# Replacements in a nanobody against a carrier domain-containing protein

The target is a carrier domain-containing protein from Morganellaceae.

Target sequence: MKDLETIAKEIREFIENNISVFDDEIELLDDTNIFTSGLVNSLFAMRLLCFIEEKCAVTIPDEYIERENFVSINAMLELINKIRG

Starting nanobody, numbered sequentially along the chain: EVQLLESGGGEVQPGGSLRLSCAASGFTFSRSNMFWYRQAPGKQREWVSTILEDGFKARASSVKGRFTISRDNAKNTLYLQMSSLRAEDTAVYYCAKPVDDYSIWNDPLYWGQGTLVTVKP

Folding the sequences together gives this model.
Amino acid sequence: MKDLETIAKEIREFIENNISVFDDEIELLDDTNIFTSGLVNSLFAMRLLCFIEEKCAVTIPDEYIERENFVSINAMLELINKIRG
Amino acid sequence: EVQLLESGGGEVQPGGSLRLSCAASGFTFSRSNMFWYRQAPGKQREWVSTILEDGFKARASSVKGRFTISRDNAKNTLYLQMSSLRAEDTAVYYCAKPVDDYSIWNDPLYWGQGTLVTVKP
């Protein structure tokens, strides 16, 4: 089971490689809302779902598939903690 | 005018298979992300699967390994291959496309009329 620090670095890298807006005014912090900031488009949440399932070897239950669980690195880490237990 | 027309629904026994189709017109299909949603009686409409314009696919965990979304851009047609069907898959299935690609919250979607899938013993 990967530790959360490693998972956070992987999620950050994935977001950074998929930034659709190259605006140096927007910084990706652990609590940055990646959708309202414009860093990525809203459908990117589905790519994040698949990425997290692959990297953490988990299946995200359907009741957790909602925007608020994917809005930031911190939100996704909380989601992973809930799933892993 | 955007038009989405689903077909292929019907009655099927548990463990059975169906292939749903959605004929699309009134927009550039190959540039649009496409969705399948479903709505069981008494429930909210729920996401089933997505295919992006570049072919990236995602699906809800409830259909993982059983449903496969695909598209044929030459025919302006979206598909959902359904297998290992269960009673809980009984629902009206809707083809949908986003009005605007930049939000998945309260977004208006263009919806088809739906096609009913009934899984009965």
């Amino acid at each position: 089971m990967k530790d959360l620090e490693t998972i956070a670095k992987e999620i950050r890298e994935f977001i950074e490689n998929n930034i659709s807006v190259f605006d140096d005014e927007i910084e990706l912090l652990d609590d940055t809302n990646i959708f309202t900031s414009g860093l990525v488009n809203s459908l990117f949440a589905m790519r994040l779902l698949c990425f997290i399932e692959e990297k953490c070897a988990v299946t995200i239950p359907d009741e957790y598939i909602e925007r608020e669980n994917f809005v930031s690195i911190n939100a996704m880490l909380e989601l992973i903690n809930k799933i892993r237990g | 005018e955007v038009q989405l027309l689903e077909s292929g629904g019907g009655e099927v026994q548990p463990g059975g298979s169906l292939r749903l189709s959605c004929a699309a017109s009134g927009f550039t299909f190959s540039r649009s992300n496409m969705f399948w949603y479903r709505q069981a009686p008494g429930k909210q409409r729920e996401w089933v699967s997505t295919i992006l314009e570049d072919g990236f696919k995602a699906r809800a965990s409830s259909v993982k390994g059983r449903f496969t979304i695909s598209r044929d851009n030459a025919k302006n047609t979206l598909y959902l291959q359904m297998s290992s069907l269960r009673a809980e898959d009984t629902a009206v299935y809707y083809c949908a496309k986003p009005v605007d690609d930049y939000s998945i919250w309260n977004d208006p979607l263009y919806w088809g009329q739906g096609t009913l899938v009934t899984v009965k013993p």

All structures are predicted, and each effect reflects a computed assessment of the interface rather than a measurement.

## D101N

Replacing D101 in the binder's CDR3 with asparagine is predicted to be beneficial. The aspartate grazes target S42 and L43, and the asparagine only L43, so direct contacts do not explain the gain. Removing the charge may let the loop settle differently, as binder W105 now reaches target L49. This variant becomes the template, the best design so far, on which further replacements are made.

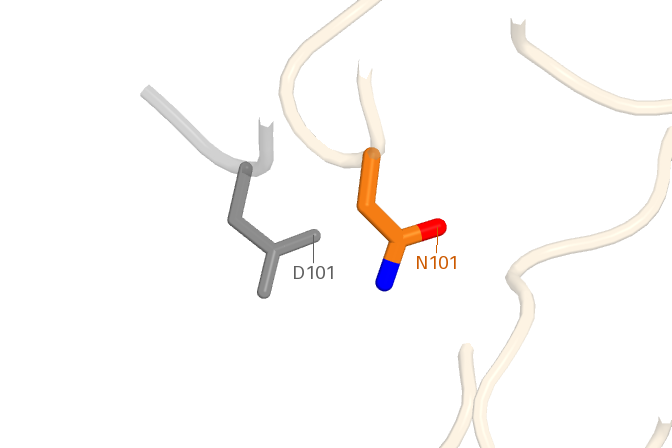
D101N, with the old side chain gray and the new orange; target residues, blue in close-ups, are here too distant to appear. These views use one predicted model apiece and draw its polar contacts as dashes; some don't hold up in repeat predictions, and the text doesn't count them.

## N33A

In CDR1, N33A is predicted to be strongly beneficial. Where the asparagine only brushes target L43, alanine packs against it, and binder L52 gains contact with target L43 and R47. A small nonpolar group probably suits the leucine better than a polar amide does. A33 joins N101 in the template.

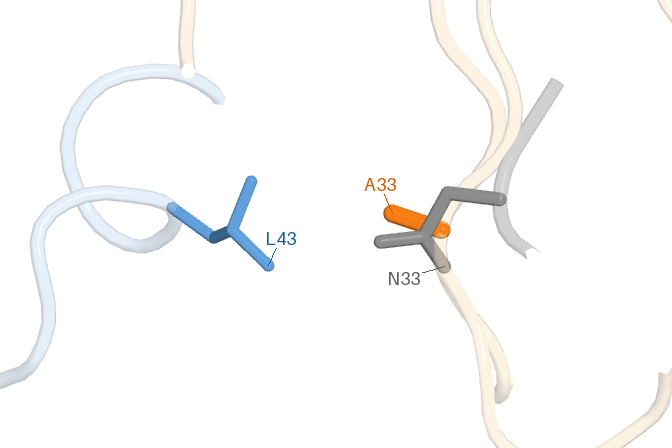
N33A beside target L43.

## T50Y

The CDR2 replacement T50Y is predicted to be strongly deleterious. Threonine rests against target M46, whereas the tyrosine variant cannot be placed reliably on the target. The ring may be too large for this space, and T50 stays.

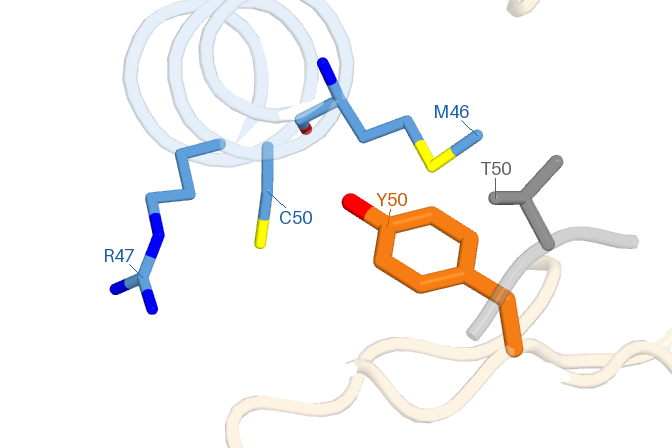
T50Y with target M46, R47 and C50.

## W105L

A strongly deleterious effect is predicted for W105L in CDR3. The tryptophan spans target A45, M46, I65, E66, R67 and F70, and with leucine no dependable complex emerges. The smaller side chain presumably cannot cover so broad a patch.

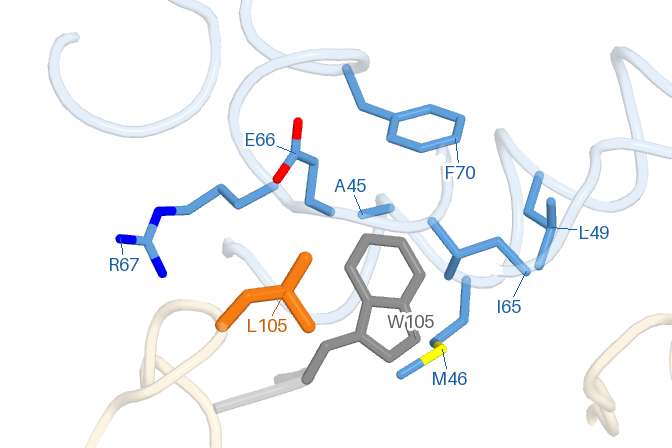
W105L, overlaid on the template's pose, with target A45, M46, L49, I65, E66, R67 and F70.

## D54S

D54S, in CDR2, is predicted to be strongly deleterious. The aspartate forms a salt bridge with target R47, which uncharged serine cannot reproduce. The variant's position on the target is uncertain, suggesting that the charge pair helps to anchor the loop.

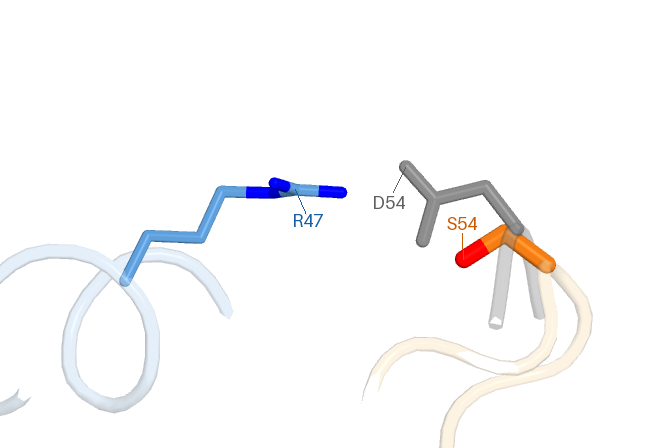
D54S near target R47.

## N101Y

Tyrosine in place of binder N101 is predicted to be deleterious. In the current template, the asparagine lies against target N41 and shares a backbone hydrogen bond with target S42. Tyrosine only skims these residues and L43, and binder I104 loses contact with target L43. The added bulk may displace CDR3, and N101 is kept.

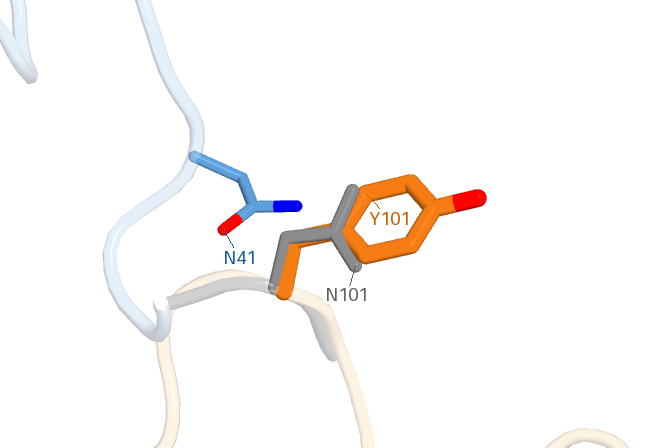
N101Y beside target N41.

## F56D

For F56D in CDR2, the predicted effect is strongly deleterious. The phenylalanine lies against target R47 and C50, while the aspartate variant has no reliable binding arrangement. Although a carboxylate could in principle pair with the arginine, this position appears to need a broad nonpolar face.

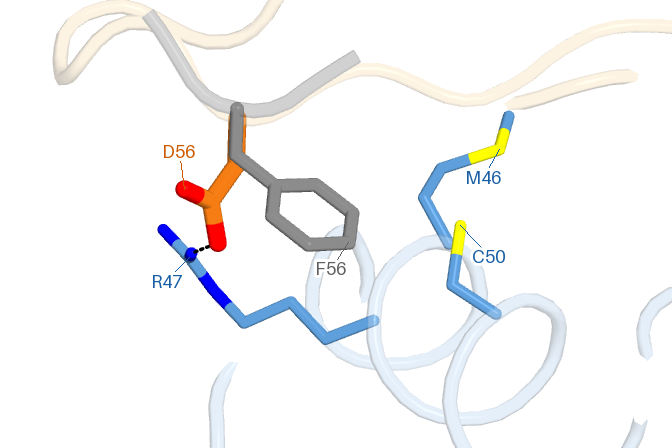
F56D with target M46, R47 and C50.

## F56L

Leucine at the same position is also predicted to be strongly deleterious. It still touches target R47 and C50, but binder L52 parts from target L43, and binder I104 from target R67. Hydrophobicity alone seems insufficient, and the two replacements together point to the size or flatness of the ring.

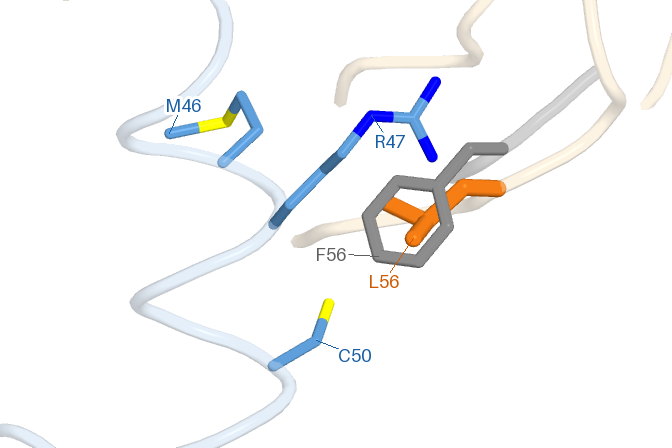
F56L with target M46, R47 and C50.

## Y102L

Y102L in CDR3 is predicted to be neutral. Tyrosine makes only glancing contact with target S42 and R67, and leucine hydrogen-bonds to S42 through its backbone, which requires no particular side chain. The ring appears to contribute little. The template is unchanged.

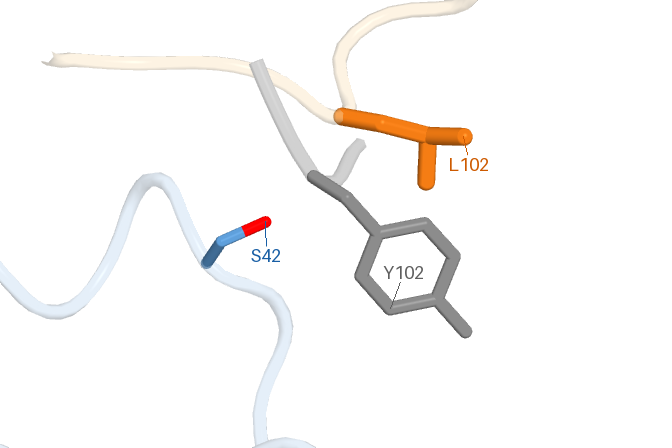
Y102L near target S42.

## L52F

Enlarging L52 in CDR2 to phenylalanine is predicted to be strongly deleterious. The ring keeps leucine's contacts with target L43 and R47 and adds M46. However, binder A58 loses target M46 and binder I104 loses target R67, so the larger residue may gain its contact by disturbing the surrounding fit.

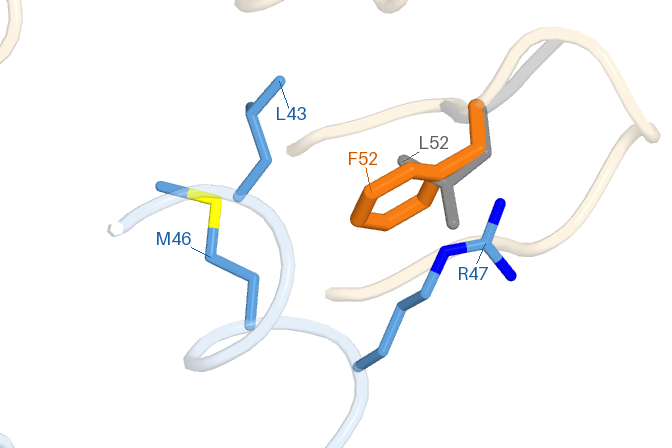
L52F, with the template overlaid on the new pose, beside target L43, M46 and R47.

## Y102N

A beneficial effect is predicted for Y102N. In place of tyrosine's marginal contacts, asparagine forms a hydrogen bond to target S42 and, through its backbone, another to target R67. Since leucine makes no difference here, the gain probably comes from the amide pairing with the serine rather than from removal of the ring. N102 is carried into the template.

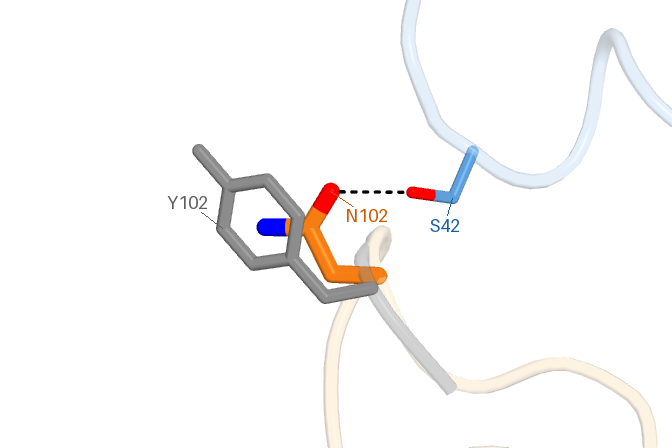
Y102N near target S42.

## I104W

In CDR3, I104W is predicted to be strongly deleterious. Isoleucine sits among target S42, L43, M46 and R67. Tryptophan extends to target A45 and I65 but gives up R67, while binder F35 loses target M46 and binder N102 loses its bond to target S42. The indole seems to fit only by shifting other parts of the interface.

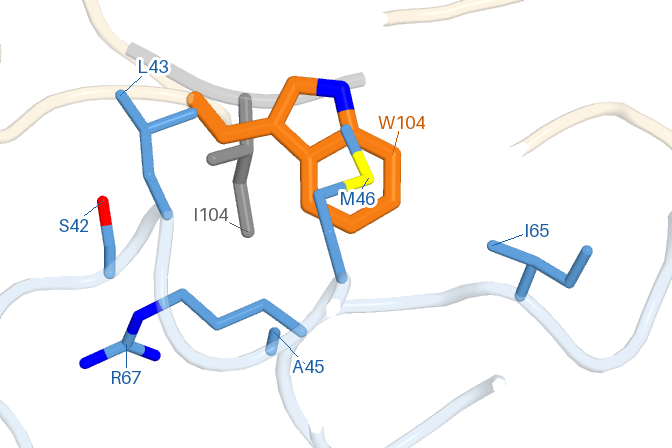
I104W among target S42, L43, A45, M46, I65 and R67.

## D107I

Exchanging D107 in CDR3 for isoleucine is predicted to be strongly deleterious. The salt bridge to target R67 disappears, and isoleucine finds no stable partner. The bond from binder N102 to target S42 is lost too, suggesting that the charge pair helps to position the loop.

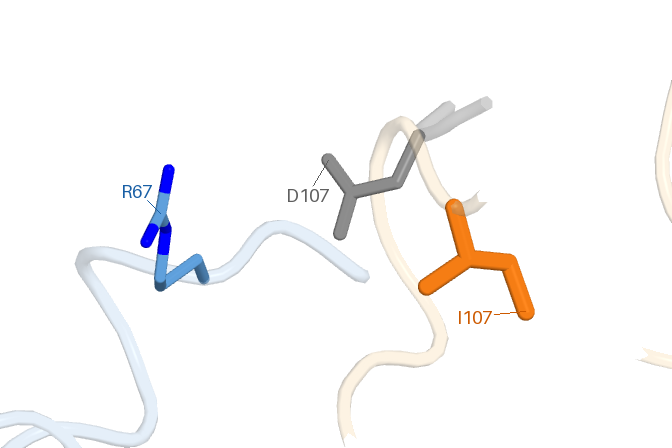
D107I near target R67.

## W105L with N102

On the template carrying N102, W105L is again predicted to be strongly deleterious. This time the complex can be modelled, and leucine retains only target M46 and R67 from the tryptophan's patch. Binder A33 and F35 also lose target L43 and M46, respectively, supporting the inference that the indole's breadth matters.

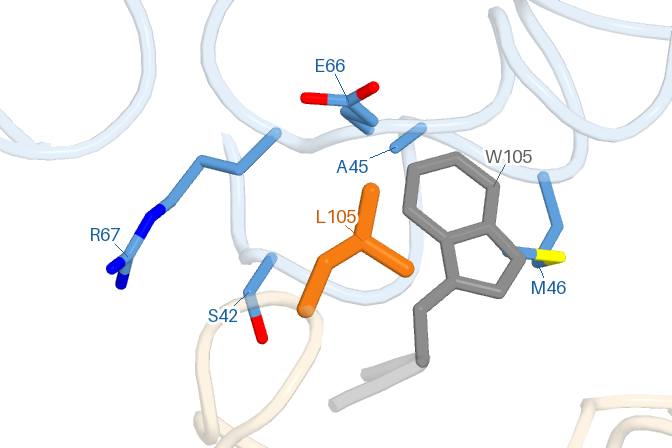
W105L, with the template overlaid on the new pose, beside target S42, A45, M46, E66 and R67.

## I104D

Aspartate at binder position 104 is predicted to be strongly deleterious. It forms a salt bridge with target R67 and a backbone hydrogen bond to target S42, but abandons isoleucine's packing against target L43 and M46. The polar contacts apparently cannot compensate. Taken with I104W, this suggests a site for a medium-sized nonpolar residue.

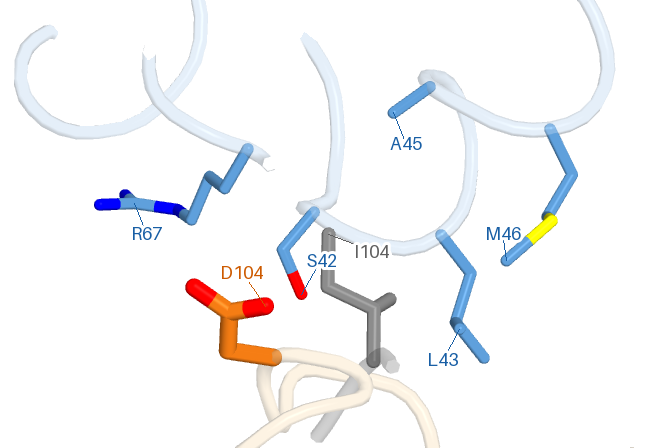
I104D among target S42, L43, A45, M46 and R67.

## T50L

The prediction for T50L in CDR2 is strongly deleterious. Leucine touches target M46 as threonine does, yet binder F35 loses that methionine and binder A33 loses target L43. As with tyrosine, the extra volume may crowd a closely fitted region.

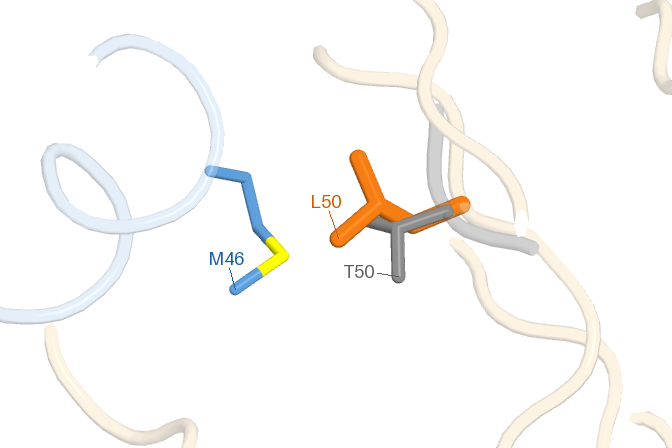
T50L beside target M46.

## R59K

R59K, in CDR2, is predicted to be deleterious. Arginine forms a salt bridge with target E53, whereas lysine merely grazes target L49, and binder K64 loses its hydrogen bond to target T59. Because the charge is conserved, arginine's reach or its broad guanidinium group probably makes the difference.

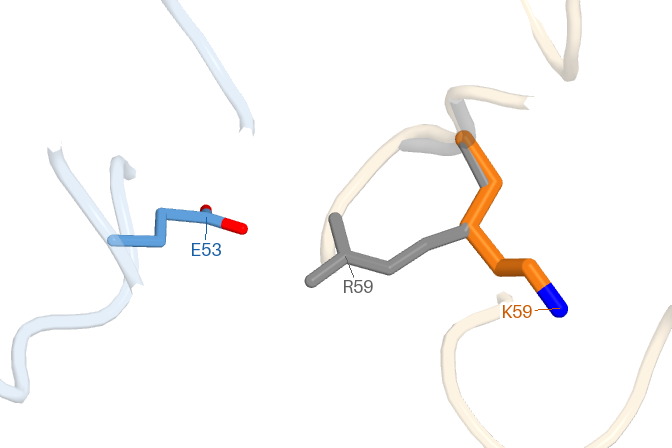
R59K near target E53.

## L52R

Placing arginine at binder position 52 is predicted to be strongly deleterious. Leucine nestles against target L43 and R47, but the variant yields no trustworthy placement. Excess size could explain both this result and L52F, and repulsion from target R47 may add to the cost here.

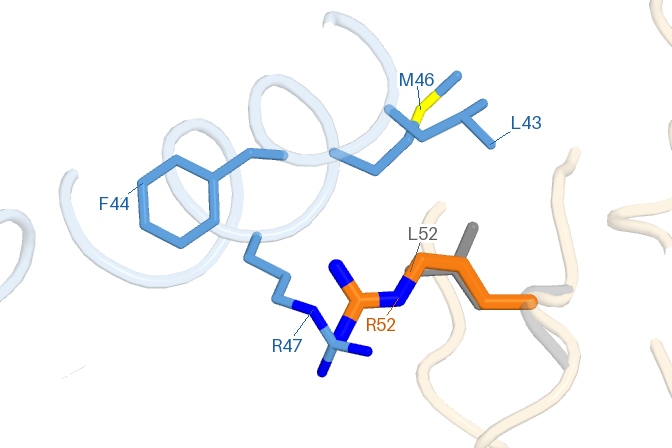
L52R, overlaid on the template's pose, with target L43, F44, M46 and R47.

## S103R

The CDR3 replacement S103R is predicted to be strongly deleterious. Serine scarcely meets target L43. Arginine makes a backbone hydrogen bond to target S42, but binder N102 loses its own bond there and binder F35 loses target M46. A long, charged side chain may reshape the loop even from a position with little direct contact, and S103 is retained.

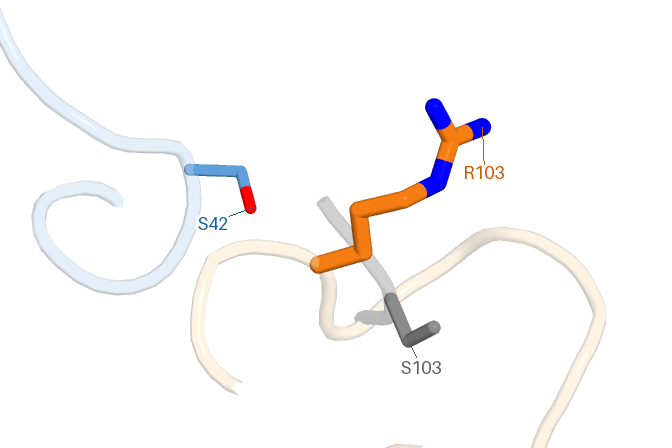
S103R near target S42.

## N33A, D101N and Y102N together

The best design carries these three replacements, whose combined effect relative to the start is predicted to be strongly beneficial. Its interface is modelled with confidence.

Final sequence: EVQLLESGGGEVQPGGSLRLSCAASGFTFSRSAMFWYRQAPGKQREWVSTILEDGFKARASSVKGRFTISRDNAKNTLYLQMSSLRAEDTAVYYCAKPVDNNSIWNDPLYWGQGTLVTVKP

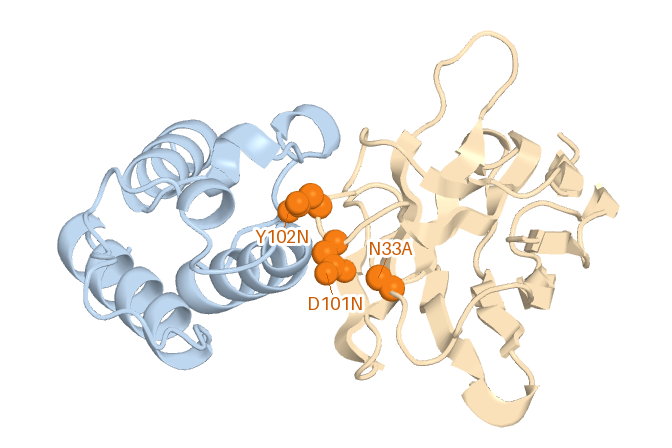
The final complex, with the target pale blue, the binder pale orange and the side chains that differ from the start as orange spheres.

The predictions favor a binder that fits closely around target L43 and M46, with small residues at binder positions 33 and 50 (alanine and threonine) and medium aliphatic ones at 52 and 104 (leucine and isoleucine). Aromatic rings extend this core, with binder F56 against target R47 and C50, and binder W105 across the patch that includes target M46, I65 and F70.

Around the core, the favored salt bridges join binder D54, R59 and D107 to target R47, E53 and R67, respectively. Near target N41 and S42, compact, uncharged polar residues are preferred: asparagine at binder positions 101 and 102, and serine at 103. The binder's framework also contributes, with W47 against target M46, L49 and I65, and with S61 and S62 hydrogen-bonded to target D62, although no trial varies these positions.

The predictions disfavor added bulk at binder positions 50, 52, 101, 103 and 104, loss of the rings at 56 and 105, charge at 52, 56 or 104, and broken salt bridges. A new contact is a poor trade when it displaces the packing around target L43 and M46.